Engineer: The target is a CCHC-type zinc finger protein from Capsicum, possibly just one domain of it. Where does our 87-residue minibinder meet it?

Target sequence: MALAENPKKFTGIDFKRWKQKMFFYLTTLCLQRFTSEDGPEVPKGTSDKGSFVIMEAWKNSDCLCRNYILSGLQDDLYNIYSGTKTSKELWGELEWTYKMKDAGIKKFLIARFPDFKMIDIKYVGVASHHT

Starting binder: SPDFSKMTNDEVMQFILDAAVPVVENPKESPEDKMRTHNVVMKGFDVLDSPDKDAKQAVIKELEEAKKLVSPAQAAIISGMIYLLQQ

Here is the predicted structure of the unmutated complex.
């Protein structure tokens, strides 16, 4: 059984499910730490060359993690988030934008429009980037 | 295997992930067990929110066959995913 391809792309709907899937995928690749960590711990007394090697290895793995996350985004979302620099920044931006929107927008729309379908929520998410 | 009917869908998903993560992140696990665990979880995720009942049923049938020849720990992960796909 071959390793599964990248998770189905995030369209702006059902962030919780997509986040779980993406995080599990990153965990299989041993990249999950880059979504939450600021940088490597370089031991005191490490030589300048040793410090450089540690920092470059971190940067390379973080770049890979970031690219997997970006590749999991629908093209318009990819374009919005491609300006981030680290996986932690990218992951945090996604969490900030979509955790609150998914819950709050869903409750508002269901209360206001009881027959409203979740498919329509994806277009509202673009407007929130102005705040 | 837990009684999934007494759990929310979020709790069942958390059980699946709590059981699957140690397998896929452990360097001592065989590549075959890592790949099997990864593919069960990802294949389930790919159809979990699909409106296509035939696609879900196809994955359920595949998972039921995979469950027949695995360890009890692997079987529990697979059973959790099948349960979610049936909700």
């Amino acid at each position: 059984m071959a390793l599964a391809e990248n998770p189905k792309k995030f369209t702006g709907i059902d962030f919780k499910r997509w986040k779980q899937k993406m995080f599990f995928y990153l965990t299989t690749l041993c990249l999950q730490r880059f979504t939450s960590e600021d940088g490597p711990e370089v031991p005191k007394g490490t030589s300048d060359k040793g410090s450089f090697v540690i920092m470059e290895a971190w940067k390379n793995s973080d770049c890979l993690c970031r690219n997997y996350i970006l590749s999991g985004l629908q093209d318009d979302l990819y374009n919005i988030y491609s300006g981030t620099k680290t996986s932690k920044e990218l992951w945090g931006e996604l969490e900030w934008t979509y955790k609150m929107k998914d819950a709050g927008i869903k409750k508002f729309l269901i209360a206001r429009f009881p027959d409203f379908k979740m498919i329509d929520i994806k277009y509202v998410g673009v407007a929130s980037h102005h705040t | 295997s837990p009684d999934f009917s007494k759990m929310t869908n979020d709790e069942v998903m958390q059980f699946i992930l709590d059981a699957a993560v140690p397998v896929v992140e452990n360097p001592k696990e065989s590549p075959e067990d890592k790949m099997r665990t990864h593919n069960v979880v990802m294949k389930g995720f790919d159809v979990l929110d699909s409106p296509d009942k035939d696609a879900k049923q196809a994955v359920i049938k595949e998972l039921e066959e995979a469950k027949k020849l695995v360890s009890p720990a692997q079987a529990a992960i697979i059973s959790g995913m099948i349960y979610l796909l049936q909700q």

Analyst: At a mostly helical site. Every structure and binding outcome here is computed, with nothing measured. The target offers aromatic F24 and Y25, polar Q20, T27 and T28, and positively charged K16, R17 and K21. The binder faces them mainly with its first two helices.

Engineer: The start is our working design. What does F to L at position 45, in helix 2, do?

Analyst: Computed binding holds steady. The phenylalanine lies against the target's R17, Q20 and K21, while leucine reaches only K21, and binder L17 loses target Q20. The ring appears dispensable, but without a gain we keep F45.

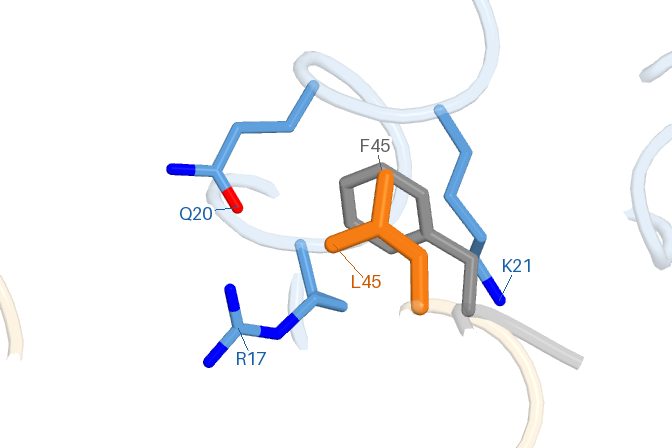
F to L at position 45, with the old side chain gray, the new one orange and target R17, Q20 and K21 blue. Throughout, dashed lines are the polar contacts of just the one model drawn; the text counts only contacts that most of the models share.

Engineer: And D to E at position 10, H to V at position 38 and F to L at position 45 together?

Analyst: Computed binding drops sharply, and the binder cannot be placed reliably. Valine cannot make the hydrogen bond from binder H38, in helix 2, to target T28. That may matter, though this step doesn't separate the edits.

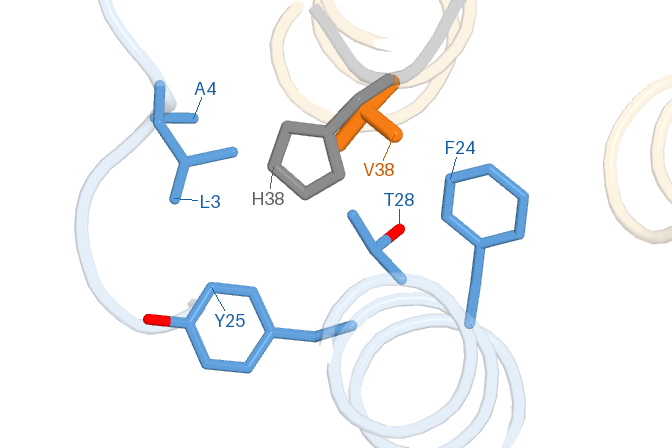
H to V at position 38, overlaid on the earlier pose near target F24, Y25 and T28.

Engineer: What about V to D at position 21, F to H at position 45 and D to Y at position 46?

Analyst: They are expected to reduce affinity greatly, and no dependable complex emerges. A charge replaces the valine that touched target F24 and T27, and tyrosine cannot keep the salt bridge to target K21. Either could contribute.

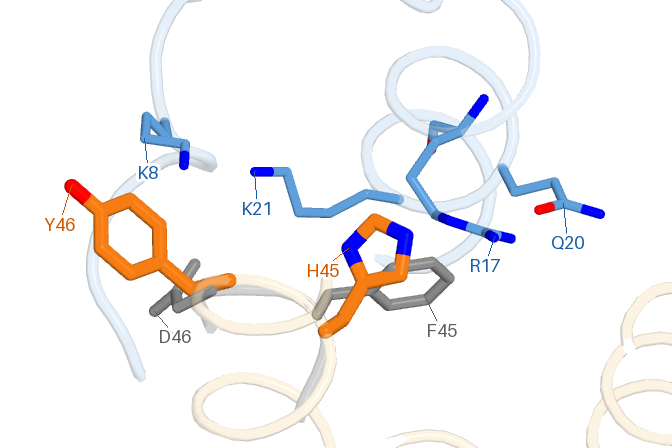
F to H at position 45 and D to Y at position 46, overlaid on the earlier pose near target R17, Q20 and K21.

Engineer: M to H at position 42, in helix 2?

Analyst: Computed binding goes far down, leaving the pose uncertain. Methionine nestles among the target's P7, K21, F24 and Y25. A rigid, polar ring probably suits that largely greasy spot less than a flexible, nonpolar chain.

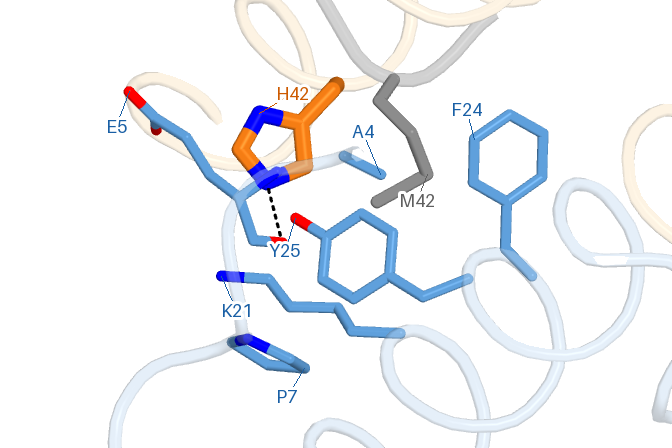
M to H at position 42, beside target P7, K21, F24 and Y25.

Engineer: This step has M to F at position 13, N to H at position 39 and F to S at position 45.

Analyst: Computed binding goes down. The new F13, in helix 1, meets target R17 and Q20 more fully, but S45 gives up both. Position 39 has no lasting contact either way. The small serine may be the cost, but it isn't tested alone.

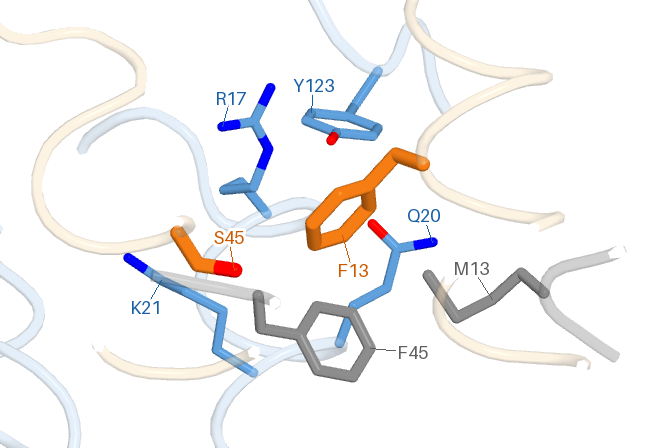
F to S at position 45 and M to F at position 13, beside target R17, Q20 and K21.

Engineer: How about F to K at position 45?

Analyst: That is expected to reduce affinity sharply, with no trustworthy placement. Lysine would bring positive charge beside the target's R17 and K21, so repulsion is a likely cause.

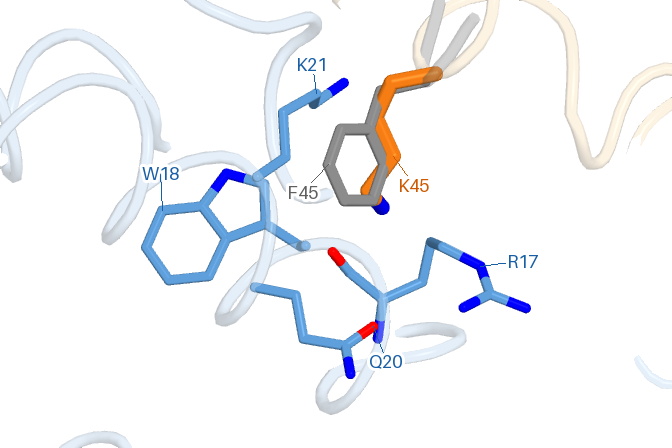
F to K at position 45, overlaid on the earlier pose near target R17, Q20 and K21.

Engineer: D to G at position 10, in helix 1?

Analyst: Computed binding falls. Aspartate forms a salt bridge with target K16, and glycine offers nothing in its place. The charge pair seems useful, although glycine may also loosen the helix.

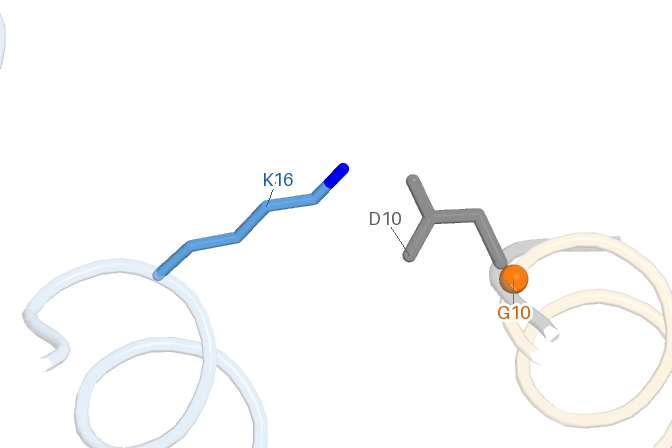
D to G at position 10, beside target K16.

Engineer: What happens with M to E at position 42?

Analyst: Computed binding goes down steeply, and the docking is unresolved. Burying a carboxylate against target P7, F24 and Y25 probably costs more than nearby K21 can repay. Like histidine, it points to a need for nonpolar character here.

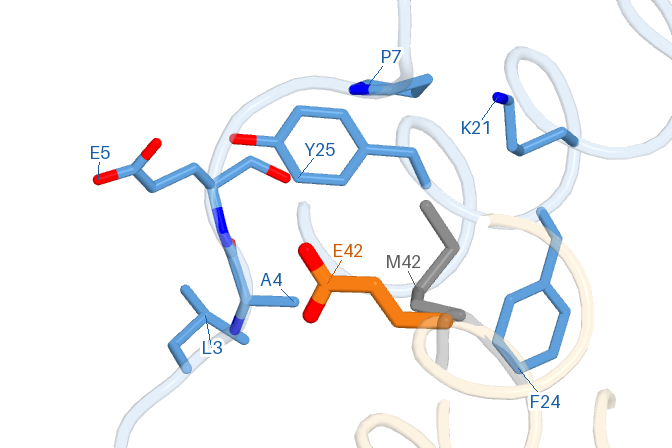
M to E at position 42, overlaid on the earlier pose near target P7, K21, F24 and Y25.

Engineer: And F to E at position 45?

Analyst: It is expected to reduce affinity, though less than lysine. Glutamate hydrogen-bonds to target Q20 and still touches K21, but loses R17, while binder V21 leaves target T27. Positive neighbours may not offset the cost of partly burying a charge.

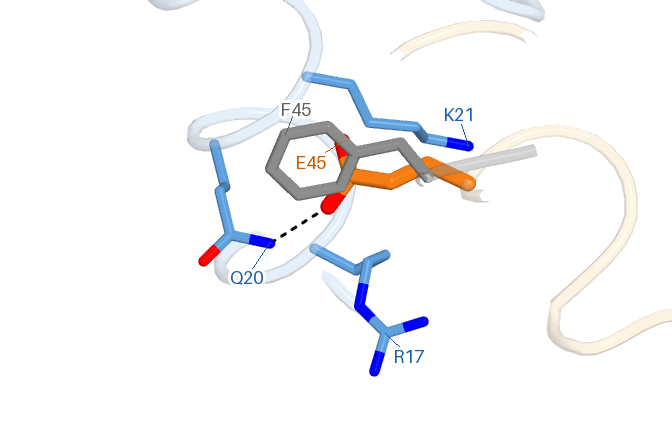
F to E at position 45, beside target R17, Q20 and K21.

Engineer: Take N to D at position 39, V to L at position 41 and D to A at position 46.

Analyst: Computed binding falls a long way, with no settled pose. Alanine removes the salt bridge to target K21, and leucine might crowd target F24, which valine touched. These helix 2 edits can't be judged individually.

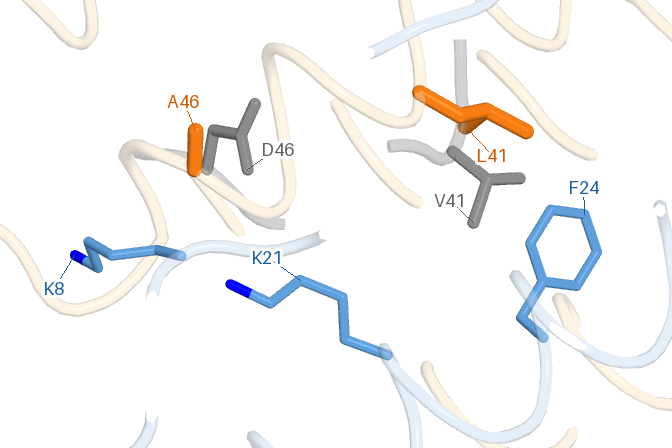
V to L at position 41 and D to A at position 46, overlaid on the earlier pose near target K21 and F24.

Engineer: V to P at position 41, F to A at position 45 and D to E at position 49?

Analyst: The combination is expected to reduce affinity greatly, and its geometry is unclear. Proline could disrupt helix 2 beside target F24, and alanine covers far less surface than phenylalanine, but neither is isolated. The working design is still the start.

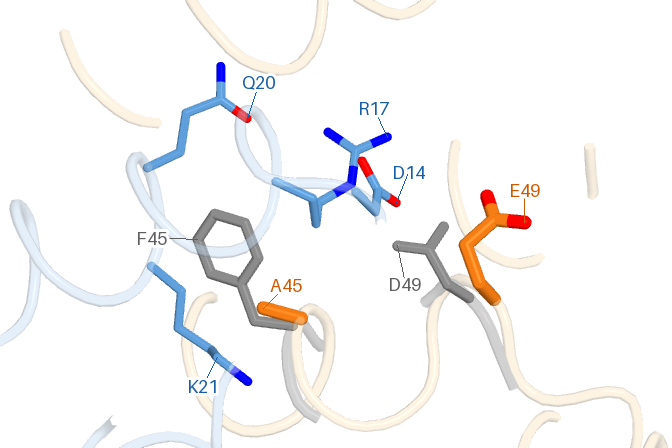
D to E at position 49 and F to A at position 45, overlaid on the earlier pose near target D14, R17, Q20 and K21.

Engineer: V to A at position 21, E to V at position 25 and D to E at position 49?

Analyst: Computed binding goes up greatly, and this becomes the working design. In a loop, binder E49 keeps the salt bridge to target R17 and now also lies along it. Binder A21 and V25 only graze the target, yet elsewhere in helix 1, M13, I16 and L17 gain contact with target Q20, F24 and F23 respectively. Binder V24 loses target F24, and binder F45 loses target R17. Helix 1 may be seating better, though no single edit can claim the gain.

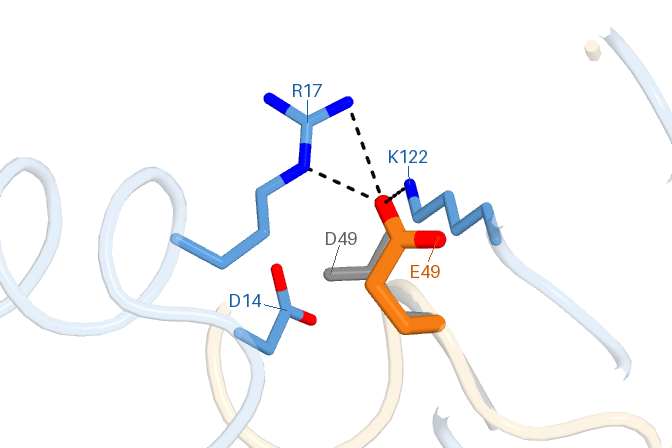
D to E at position 49, with the old binder overlaid on the new pose near target D14, R17 and K122.

Engineer: From there, A to M at position 20, H to E at position 38 and I to R at position 77?

Analyst: Computed binding goes down heavily, without a credible pose. Binder H38 touched target A4, Y25 and T28, and binder I77, in helix 4, skimmed target F24. Charges at those places may be unwelcome, though the methionine could also contribute.

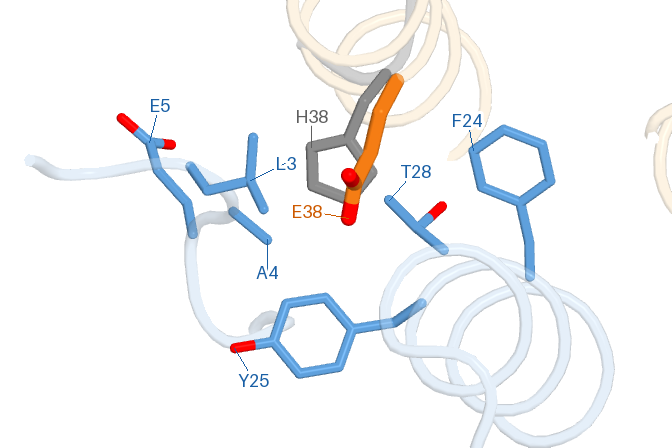
H to E at position 38, overlaid on the earlier pose near target A4, Y25 and T28.

Engineer: What about A to W at position 20, in helix 1?

Analyst: It is expected to enhance affinity, and it joins the working design. Alanine reached only target F24. Tryptophan spans F24 and T27 and hydrogen-bonds to T28, so its broad ring and NH group seem to suit this partly aromatic, partly polar patch.

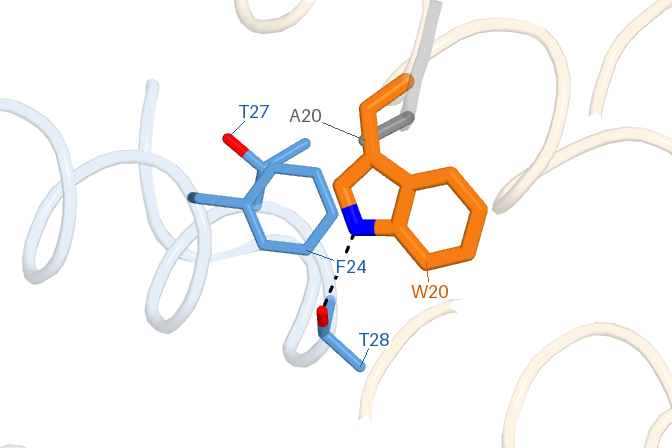
A to W at position 20, beside target F24, T27 and T28.

Engineer: And going back, E to D at position 49?

Analyst: Computed binding is essentially unchanged, so E49 stays. Aspartate loses the salt bridge that glutamate now makes to target K122 but keeps the one to R17, and both acids sit near the like-charged target D14. This suggests the earlier large gain owed more to the edits at positions 21 and 25.

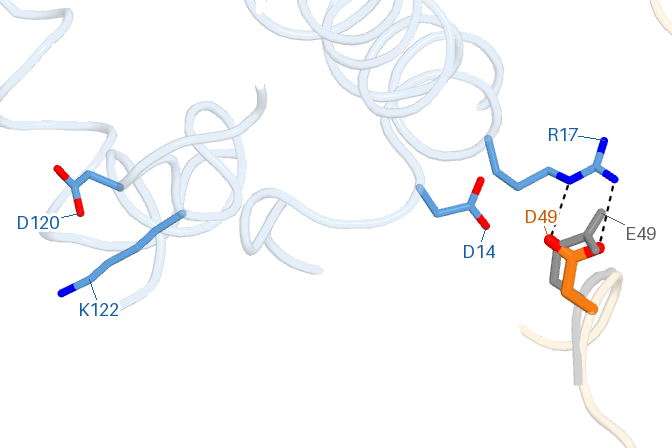
E to D at position 49, beside target D14, R17 and K122.

Engineer: F to Q at position 45?

Analyst: Predicted affinity stays about level, and F45 remains. Glutamine gives up target Q20 and F24 but touches K21 and hydrogen-bonds to its backbone. Binder H38 and N39 gain hydrogen bonds to the backbone of target E5, while binder M42 loses target K21. The polar gains may balance the lost packing.

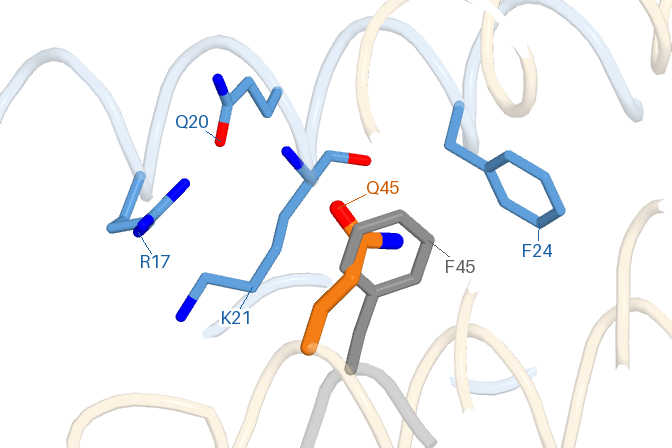
F to Q at position 45, beside target R17, Q20, K21 and F24.

Engineer: How does V to Q at position 24, in helix 1, fare?

Analyst: Computed binding hardly moves, so V24 is retained. Valine touches target T28, and glutamine adds T27 and C30. The contacts don't explain why that wider reach brings no benefit.

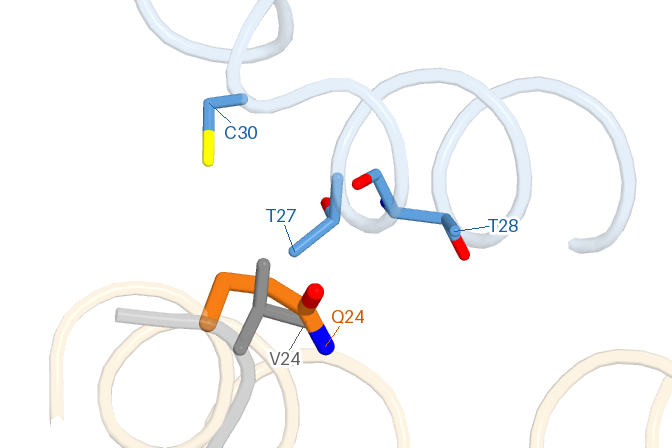
V to Q at position 24, beside target T27, T28 and C30.

Engineer: Which design is best overall?

Analyst: The one with A to W at position 20, V to A at position 21, E to V at position 25 and D to E at position 49. Together these are expected to enhance affinity greatly over the start, and the interface is predicted with confidence.

Final binder: SPDFSKMTNDEVMQFILDAWAPVVVNPKESPEDKMRTHNVVMKGFDVLESPDKDAKQAVIKELEEAKKLVSPAQAAIISGMIYLLQQ

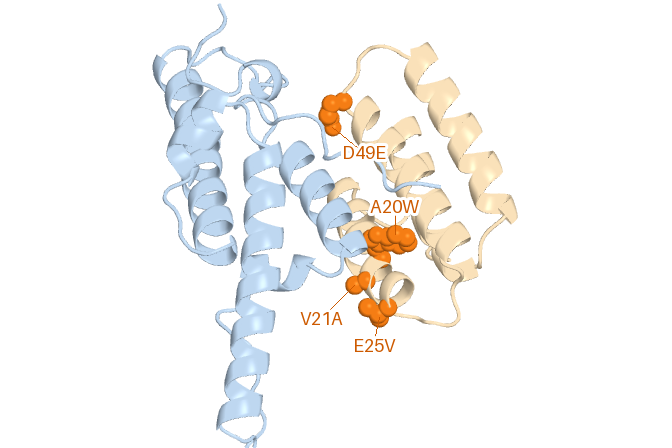
The whole final complex, with the target pale blue, the binder pale orange and side chains that differ from the start as orange spheres.

Engineer: So what does this target want from a binder?

Analyst: The predictions favor a nonpolar face around target F24 and Y25, supplied by binder I16, L17, W20, V41 and M42. Tryptophan at position 20 is the clearest single gain, and it joins binder H38 in hydrogen-bonding to target T28. Alanine at position 21 and valine at position 25 are supported only as part of a group.

Around that core, they favor acids at binder positions 10, 46 and 49, paired with target K16, K21 and R17 respectively, and either acid serves at 49. Position 45 does best with a sizeable, uncharged side chain such as F, L or Q. They argue against either charge at position 45, histidine or glutamate at 42 and glycine at 10. Replacing H38 or D46, or putting proline in helix 2, also looks risky, though that evidence comes only from combined edits.